The surface this antibody Fv covers is mostly helical: two neighboring helices, the glycine-rich turn between them, and the end of another helix with the loop that follows. Its center is rich in alanine and other nonpolar residues, with charges around the rim. It belongs to a putative bacterial HTH-type transcriptional regulator.

The target sequence is: MAPKATRVTNRIRALRAAAGGMTQAGLAERLGVTRQTVIAIEQGRYSPSLELAFQIARIFEQPLDTVFQYDEG

The starting Fv is: VH: QVQLVQSGAEVKKPGASVKVSCKASGYIFTWSILHWVRQAPGQGLEWMGRIEPFEGTTKYAPRLQDRVTMTRDTSTSTVYMELSSLRSEDTAVYYCARLFPSPKAYWGQGTTVTVSS VL: DVVMTQSPLSLPVTLGQPASISCKSSQSVLADPDITLLNWFQQRPGQSPRRLIYWASKRDSGVPDRFSGSGSGTDFTLKISRVEAEDVGVYYCMQMLHVPYTFGQGTRLEIK

Computed backbone of the complex, before any changes:
């Protein structure tokens, strides 16, 4: 029943699995953010800035819209 | 340029241990998981485990987990795979591999370990 | 453990003709609707393996476009549209969703 704070969804957990089991801490280090920030993004509690979204996509070497989607409802 | 350079060939007796190194260069060492894969003569590939070098966390193939240890040294950008209680069936070429980030995978040159009495 | 079953295990091919290799997994290797954790590797005689395909269908950097991967769920195919002499070697599929990660038995491709 609790709505997400953002309509931006993501595949980061699946992409971390594809990377051979990258941890949230490992992704956070690469991005220069806290583990809590990565957790919040993965859980859909808020959307990242545009720049951070592009940085995440570059780490996984995938198009932005493979990593993040917009849920039209 | 990304490179994975492994230590040289080893000859061991049954019951001994072997420790193979894999030195990474050309990328930020702590950003990529490294895998270990082995290949017995004339046989297929077997995944042994992987290490996440930022925190040093590991996952091992269950049938090897009692005998394998993977570690890393971030100051030298090197991972290690140690296999104990060696048996003749552990004779193989041992590879380290970086399979992330896609779209490019990199493999070490392989380390031959021969276990014979 | 997820069993990866390749067929055929031996594949003699005439130069310039297509080749097709099947890989079947005992469990789904789908991580989410758009990400299937299935790789294809080539190992030329005496060399380290080389990845050809990741995520079932995406080519690794530098891999010629005559190689293509397809499939979903548990059934996967690697295709070579025109076999060249340099394609001789053993081809492996590998799943990377379920620990332990597992390879198929390998398919030996030879020029007849």
């Amino acid at each position: 029943m609790a709505p997400k704070a953002t309509r931006v969804t993501n595949r980061i957990r699946a992409l971390r699995a594809a990377a051979g089991g990258m941890t949230q801490a490992g992704l956070a280090e690469r991005l220069g953010v806290t583990r809590q920030t990565v957790i919040a993004i993965e859980q859909g509690r808020y959307s990242p800035s545009l720049e951070l979204a592009f940085q995440i996509a570059r780490i996984f070497e995938q198009p932005l819209d493979t990593v993040f989607q917009y849920d039209e409802g | 340029q990304v490179q994975l350079v492994q230590s040289g060939a080893e000859v061991k007796k049954p019951g001994a241990s072997v420790k193979v190194s894999c030195k990474a260069s050309g990328y930020i060492f702590t950003w990529s998981i490294l895998h270990w894969v082995r290949q017995a003569p004339g046989q297929g590939l077997e995944w042994m485990g992987r290490i996440e070098p930022f925190e040093g966390t590991t996952k091992y193939a269950p049938r090897l987990q009692d005998r394998v240890t993977m570690t890393r040294d971030t100051s030298t950008s090197t991972v290690y795979m140690e296999l104990s209680s060696l048996r003749s069936e552990d004779t193989a070429v041992y590879y380290c591999a970086r399979l992330f980030p896609s779209p490019k995978a990199y493999w070490g040159q392989g380390t031959t370990v021969t276990v014979s009495s | 453990d997820v069993v990866m079953t390749q067929s055929p295990l031996s594949l003699p091919v005439t130069l310039g003709q297509p080749a097709s290799i099947s890989c079947k997994s005992s469990q789904s290797v789908l991580a989410d609707p758009d990400i299937t954790l299935l790789n294809w590797f080539q190992q030329r005689p005496g060399q380290s393996p080389r990845r050809l395909i990741y995520w079932a269908s995406k080519r690794d950097s530098g891999v010629p476009d005559r190689f293509s991967g397809s499939g979903s769920g548990t059934d996967f195919t690697l295709k070579i549209s025109r076999v060249e002499a340099e394609d001789v070697g053993v081809y492996y599929c590998m799943q990377m969703l379920h620990v332990p990660y597992t390879f198929g038995q390998g398919t030996r491709l030879e020029i007849k």

All structures and effects on binding here are a prediction model's plausible guesses, not measurements. Numbering is sequential along each chain, and binder residues are marked heavy or light, while unmarked ones are the target's. Each step is compared with the parent sequence, the best design up to that point.

The first step, light I35D in CDR-L1, is computed to be unfavorable. The isoleucine rests against R11 and L15, and with aspartate the model cannot place the binder reliably. An acid might seem a good partner for R11, but it probably does poorly beside the nonpolar L15. The isoleucine stays.

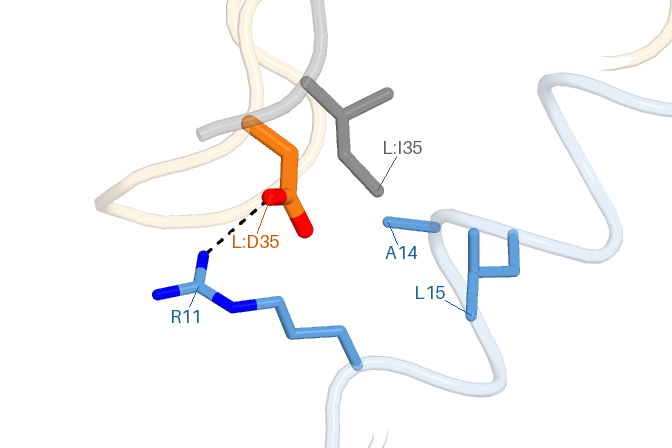
Light I35D, with the old side chain in gray, the new one in orange, and target residues R11, A14 and L15 in blue. These views use one predicted model apiece and draw its polar contacts as dashes; some don't hold up in repeat predictions, and the text doesn't count them.

Light K58R, in CDR-L2, is computed to be about neutral. The lysine has no consistent contact with the target, whereas arginine reaches Q62 with a hydrogen bond. A bond at the rim may gain little over bonds to water, and the parent sequence keeps its lysine.

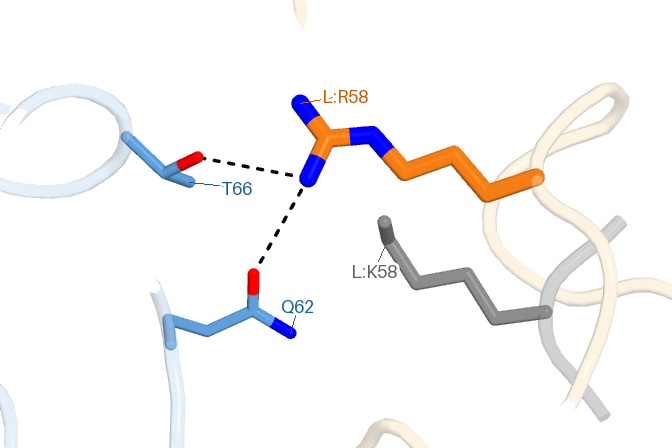
Light K58R, shown with Q62 and T66 of the target.

At the same position, light K58V is computed to be unfavorable and is dropped. No well-defined binding mode emerges, and the contacts do not explain why, since the lysine has no steady partner to lose. Perhaps the loop prefers a long, basic side chain to a short, branched one.

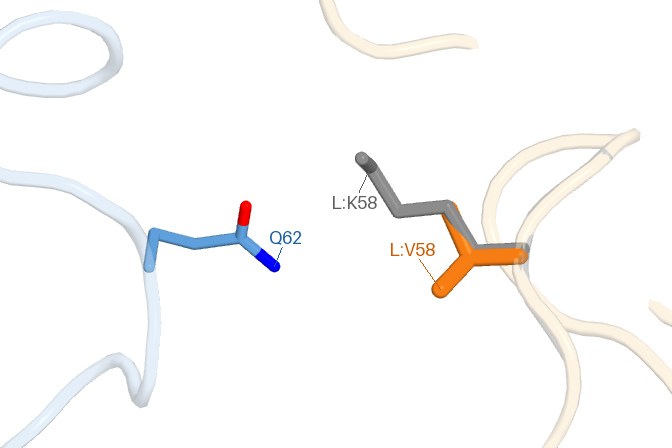
Light K58V, overlaid on the pose of the parent sequence, with Q62.

In CDR-H3, the computed effect of heavy P101K is unfavorable. Proline lies against E61, and although lysine could in principle pair with that acid, the variant's placement becomes uncertain. The proline, which is retained, may matter because its ring restrains the loop.

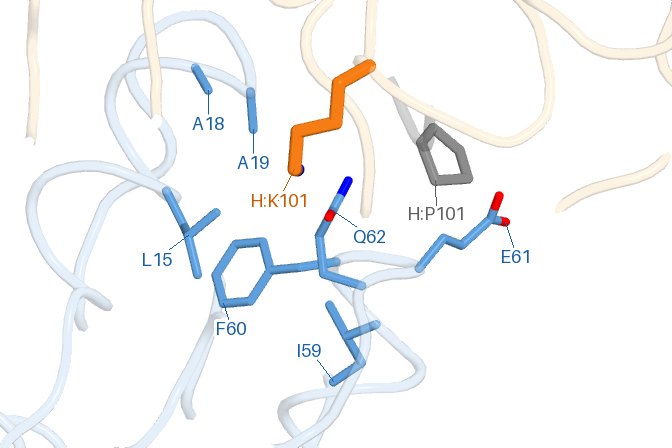
Heavy P101K, superposed on the parent pose, among target residues including F60, E61 and Q62.

Next door, heavy S102Y is computed to be favorable. Serine only grazes F60 and E61, while tyrosine lies against A18 and hydrogen bonds to its backbone. Light A31 also gains contact with A14. Alanine's small side chain probably lets the ring come close enough to the helix for this fit. The change enters the parent sequence.

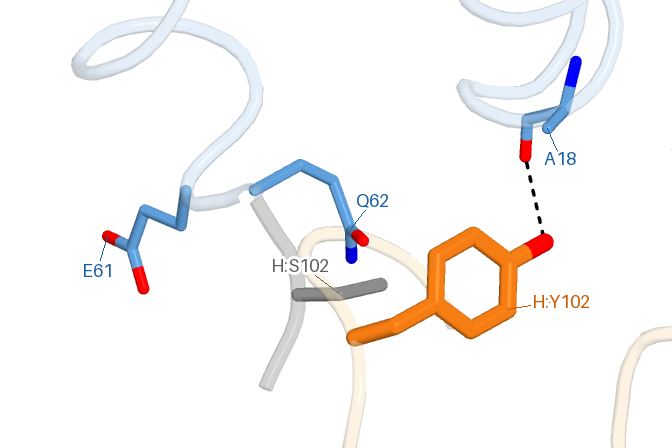
Heavy S102Y, with A18, E61 and Q62 of the target.

Heavy F54A, in CDR-H2, is computed to be favorable as well and is carried forward. Phenylalanine leans on E29, which alanine hardly reaches, and heavy I33 loses its contact with G21. These losses do not explain the gain, though a large hydrophobic ring may simply be a poor neighbor for a carboxylate that needs hydration.

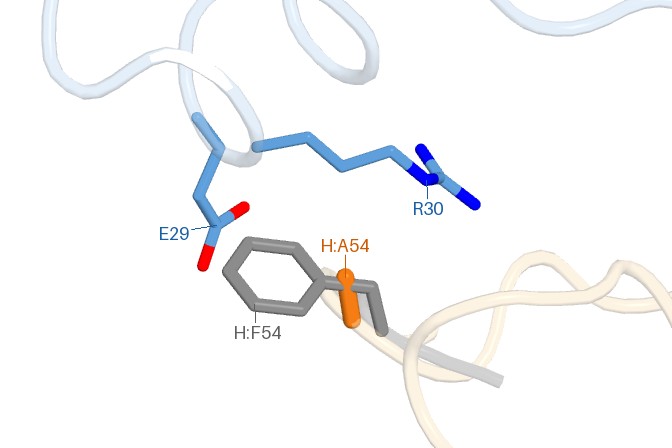
Heavy F54A beside the target's E29 and R30.

For heavy F100I, back in CDR-H3, the computed result is strongly unfavorable. Phenylalanine sits on the nonpolar cluster of A19, M22 and F60, but isoleucine merely brushes E61. Along the loop, heavy P101 leaves E61, and heavy Y102 loses both its packing and its hydrogen bond at A18. New contacts of heavy W31 with R30, heavy I33 with G21 and heavy E55 with T23 do not compensate. The ring appears to anchor the whole loop, and it stays.

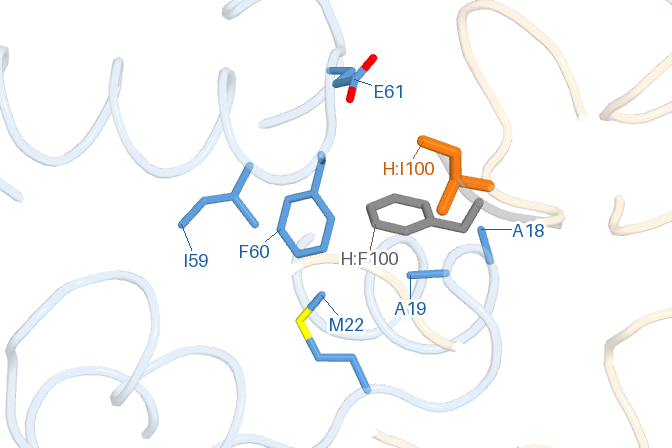
Heavy F100I, with target residues including A19, M22, F60 and E61.

Light W55F, in CDR-L2, is computed to be very unfavorable. Tryptophan spans L15, A18 and Q62, whereas phenylalanine holds only A18. Being aromatic is apparently not enough, and it probably takes the breadth of the indole to bridge the helix and the adjacent loop.

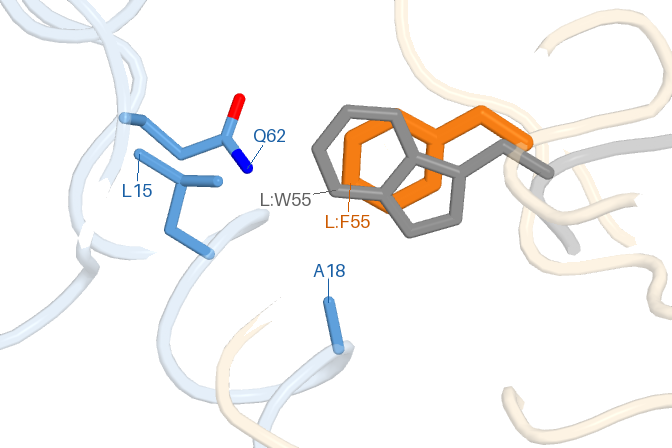
Light W55F facing L15, A18 and Q62.

With light W55K, the computed outcome is again unfavorable by a wide margin. In place of the tryptophan's fit against L15, A18 and Q62, the model finds no dependable arrangement. Lysine offers no flat face and would presumably bring a charge onto a largely nonpolar patch, so tryptophan remains.

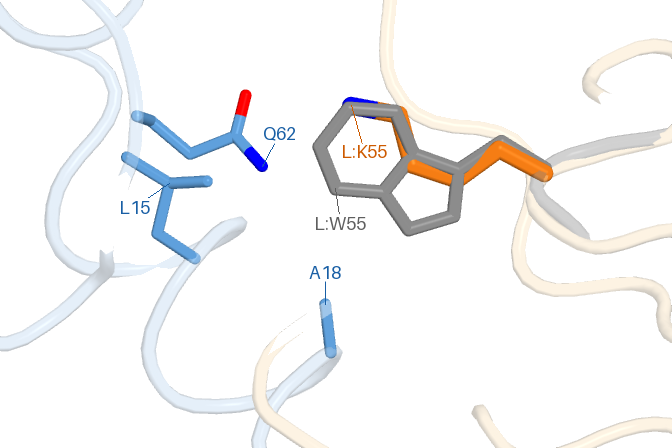
Light W55K, laid onto the parent pose, with L15, A18 and Q62.

The step to light D32E, in CDR-L1, is computed to be unfavorable and is not kept. Aspartate touches R11 and A14 and forms a salt bridge with R11. Glutamate retains only A14, and light D34 also stops packing against R11. Since the charge is unchanged, the extra methylene probably carries the carboxylate out of position.

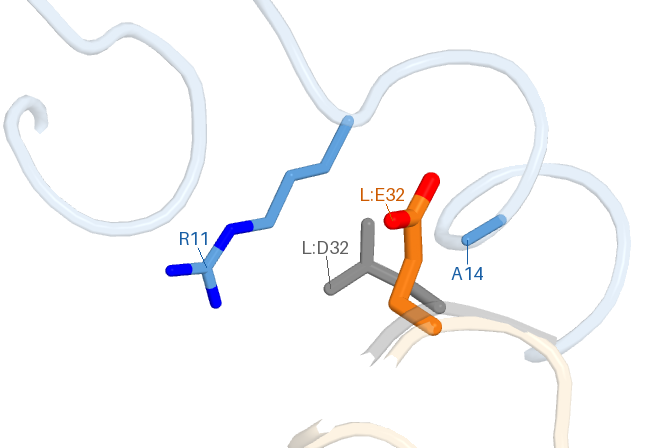
Light D32E next to R11 and A14 of the target.

Returning to CDR-L2, light W55I is computed to be strongly unfavorable. The binder no longer settles convincingly on the target once isoleucine replaces the ring that covers L15, A18 and Q62. Aromatic, charged and aliphatic substitutes all fall far short, which suggests that tryptophan's size and shape are what count. It stays in the parent sequence.

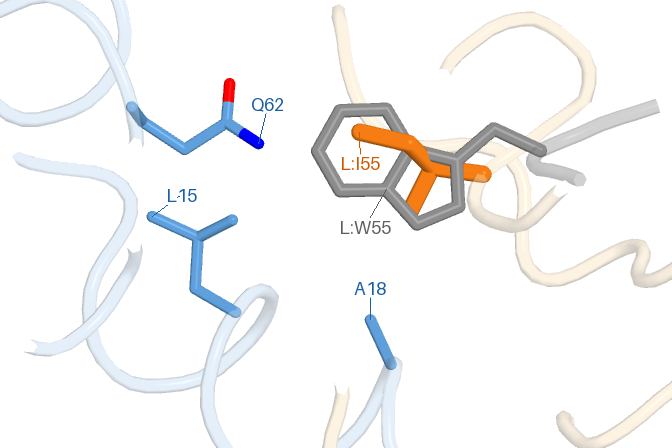
Light W55I, shown against L15, A18 and Q62.

In CDR-H2, heavy E55V is computed to be favorable. Glutamate touches A25 but sits close to the like charge of E29. Valine instead nestles against G26 and E29, and heavy E52 now contacts M22 and hydrogen bonds to both the backbone and side chain of T23. Removing the repulsion plausibly lets the loop settle onto the helix, where glycine leaves room. Valine joins the parent sequence.

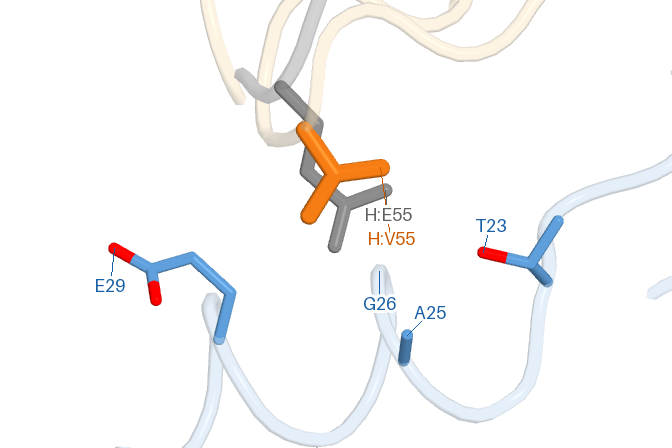
Heavy E55V, with T23, A25, G26 and E29 of the target.

The computed effect of light D32F is unfavorable. Phenylalanine still touches R11 and A14 but cannot form the salt bridge. Farther away, heavy W31 loses I59, and light Y101 loses its packing against G20. Both replacements tried here give up the bridge to R11, a likely common cause, and aspartate is retained.

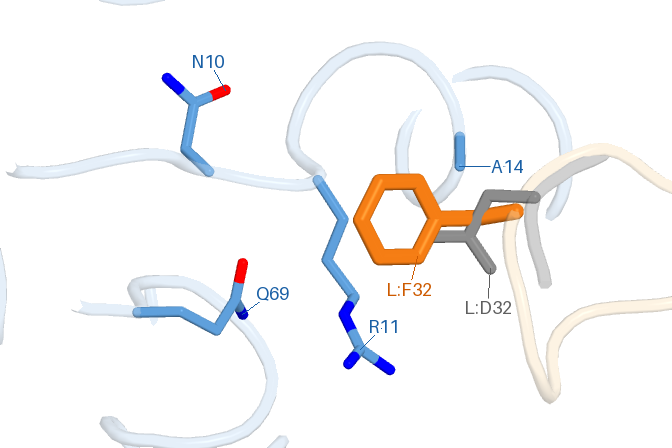
Light D32F, shown with N10, R11, A14 and Q69.

Heavy T57D, in CDR-H2, is computed to be favorable and is adopted. Threonine scarcely reaches T23, whereas aspartate rests against it, and heavy E52 gains packing with R30. A short polar side chain seems to suit this loop threonine, although the contacts show no specific role for the new charge.

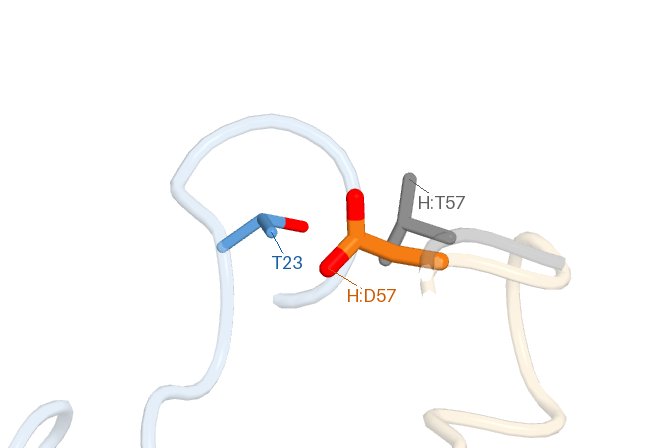
Heavy T57D beside the target's T23.

In CDR-L1, light I35L is computed to make little difference, so isoleucine stays. Leucine keeps L15 and trades R11 for A14. Light D32 and light D34 both stop packing against R11, and light D34 loses its salt bridge. Set beside the aspartate variant, this suggests that nonpolar cover for L15 matters more than exact shape, and that the bridge from light D34 is dispensable.

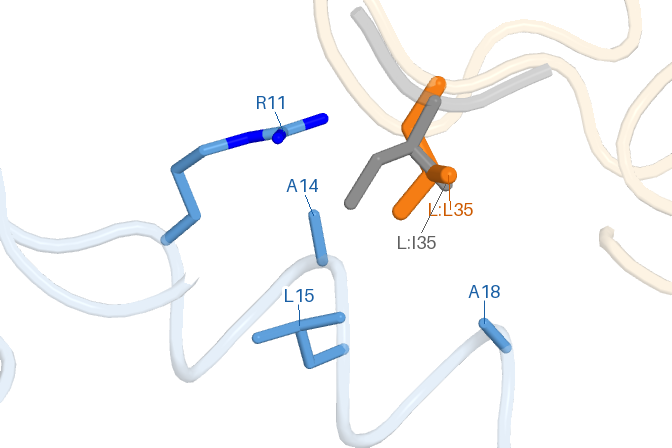
Light I35L, with R11, A14, L15 and A18 of the target.

The best design of the series carries heavy F54A, heavy E55V, heavy T57D and heavy S102Y, and is computed to be far more favorable than the start, with a confidently predicted interface.

Its sequence is: VH: QVQLVQSGAEVKKPGASVKVSCKASGYIFTWSILHWVRQAPGQGLEWMGRIEPAVGDTKYAPRLQDRVTMTRDTSTSTVYMELSSLRSEDTAVYYCARLFPYPKAYWGQGTTVTVSS VL: DVVMTQSPLSLPVTLGQPASISCKSSQSVLADPDITLLNWFQQRPGQSPRRLIYWASKRDSGVPDRFSGSGSGTDFTLKISRVEAEDVGVYYCMQMLHVPYTFGQGTRLEIK

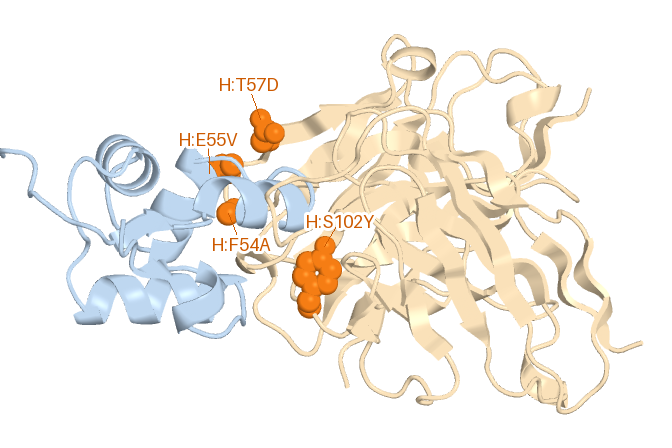
The whole final complex, with the target in pale blue, the binder in pale orange, and side chains that differ from the start as orange spheres.

Against this target, the predictions favor large aromatic side chains over the nonpolar center: heavy F100 on A19, M22 and F60, light W55 across L15, A18 and Q62, and heavy Y102 on A18. Beside them, they favor proline at heavy 101 and an aliphatic residue at light 35 to cover L15.

Around the rim, they favor well-placed acids, notably a short aspartate at light 32 for R11 and another at heavy 57 against T23. In the final model, heavy E52 also forms a salt bridge with R30, while heavy R50 and light Y101 hydrogen bond to the backbone of G20 and G21, though no step tests these positions. Near E29, small uncharged side chains are preferred at heavy 54 and heavy 55.

The predictions argue against shrinking the aromatic anchors, putting charge on the L15 patch, crowding E29 with an acid or a bulky ring, giving up the salt bridge from light D32, or exchanging the long basic residue at light 58 for valine.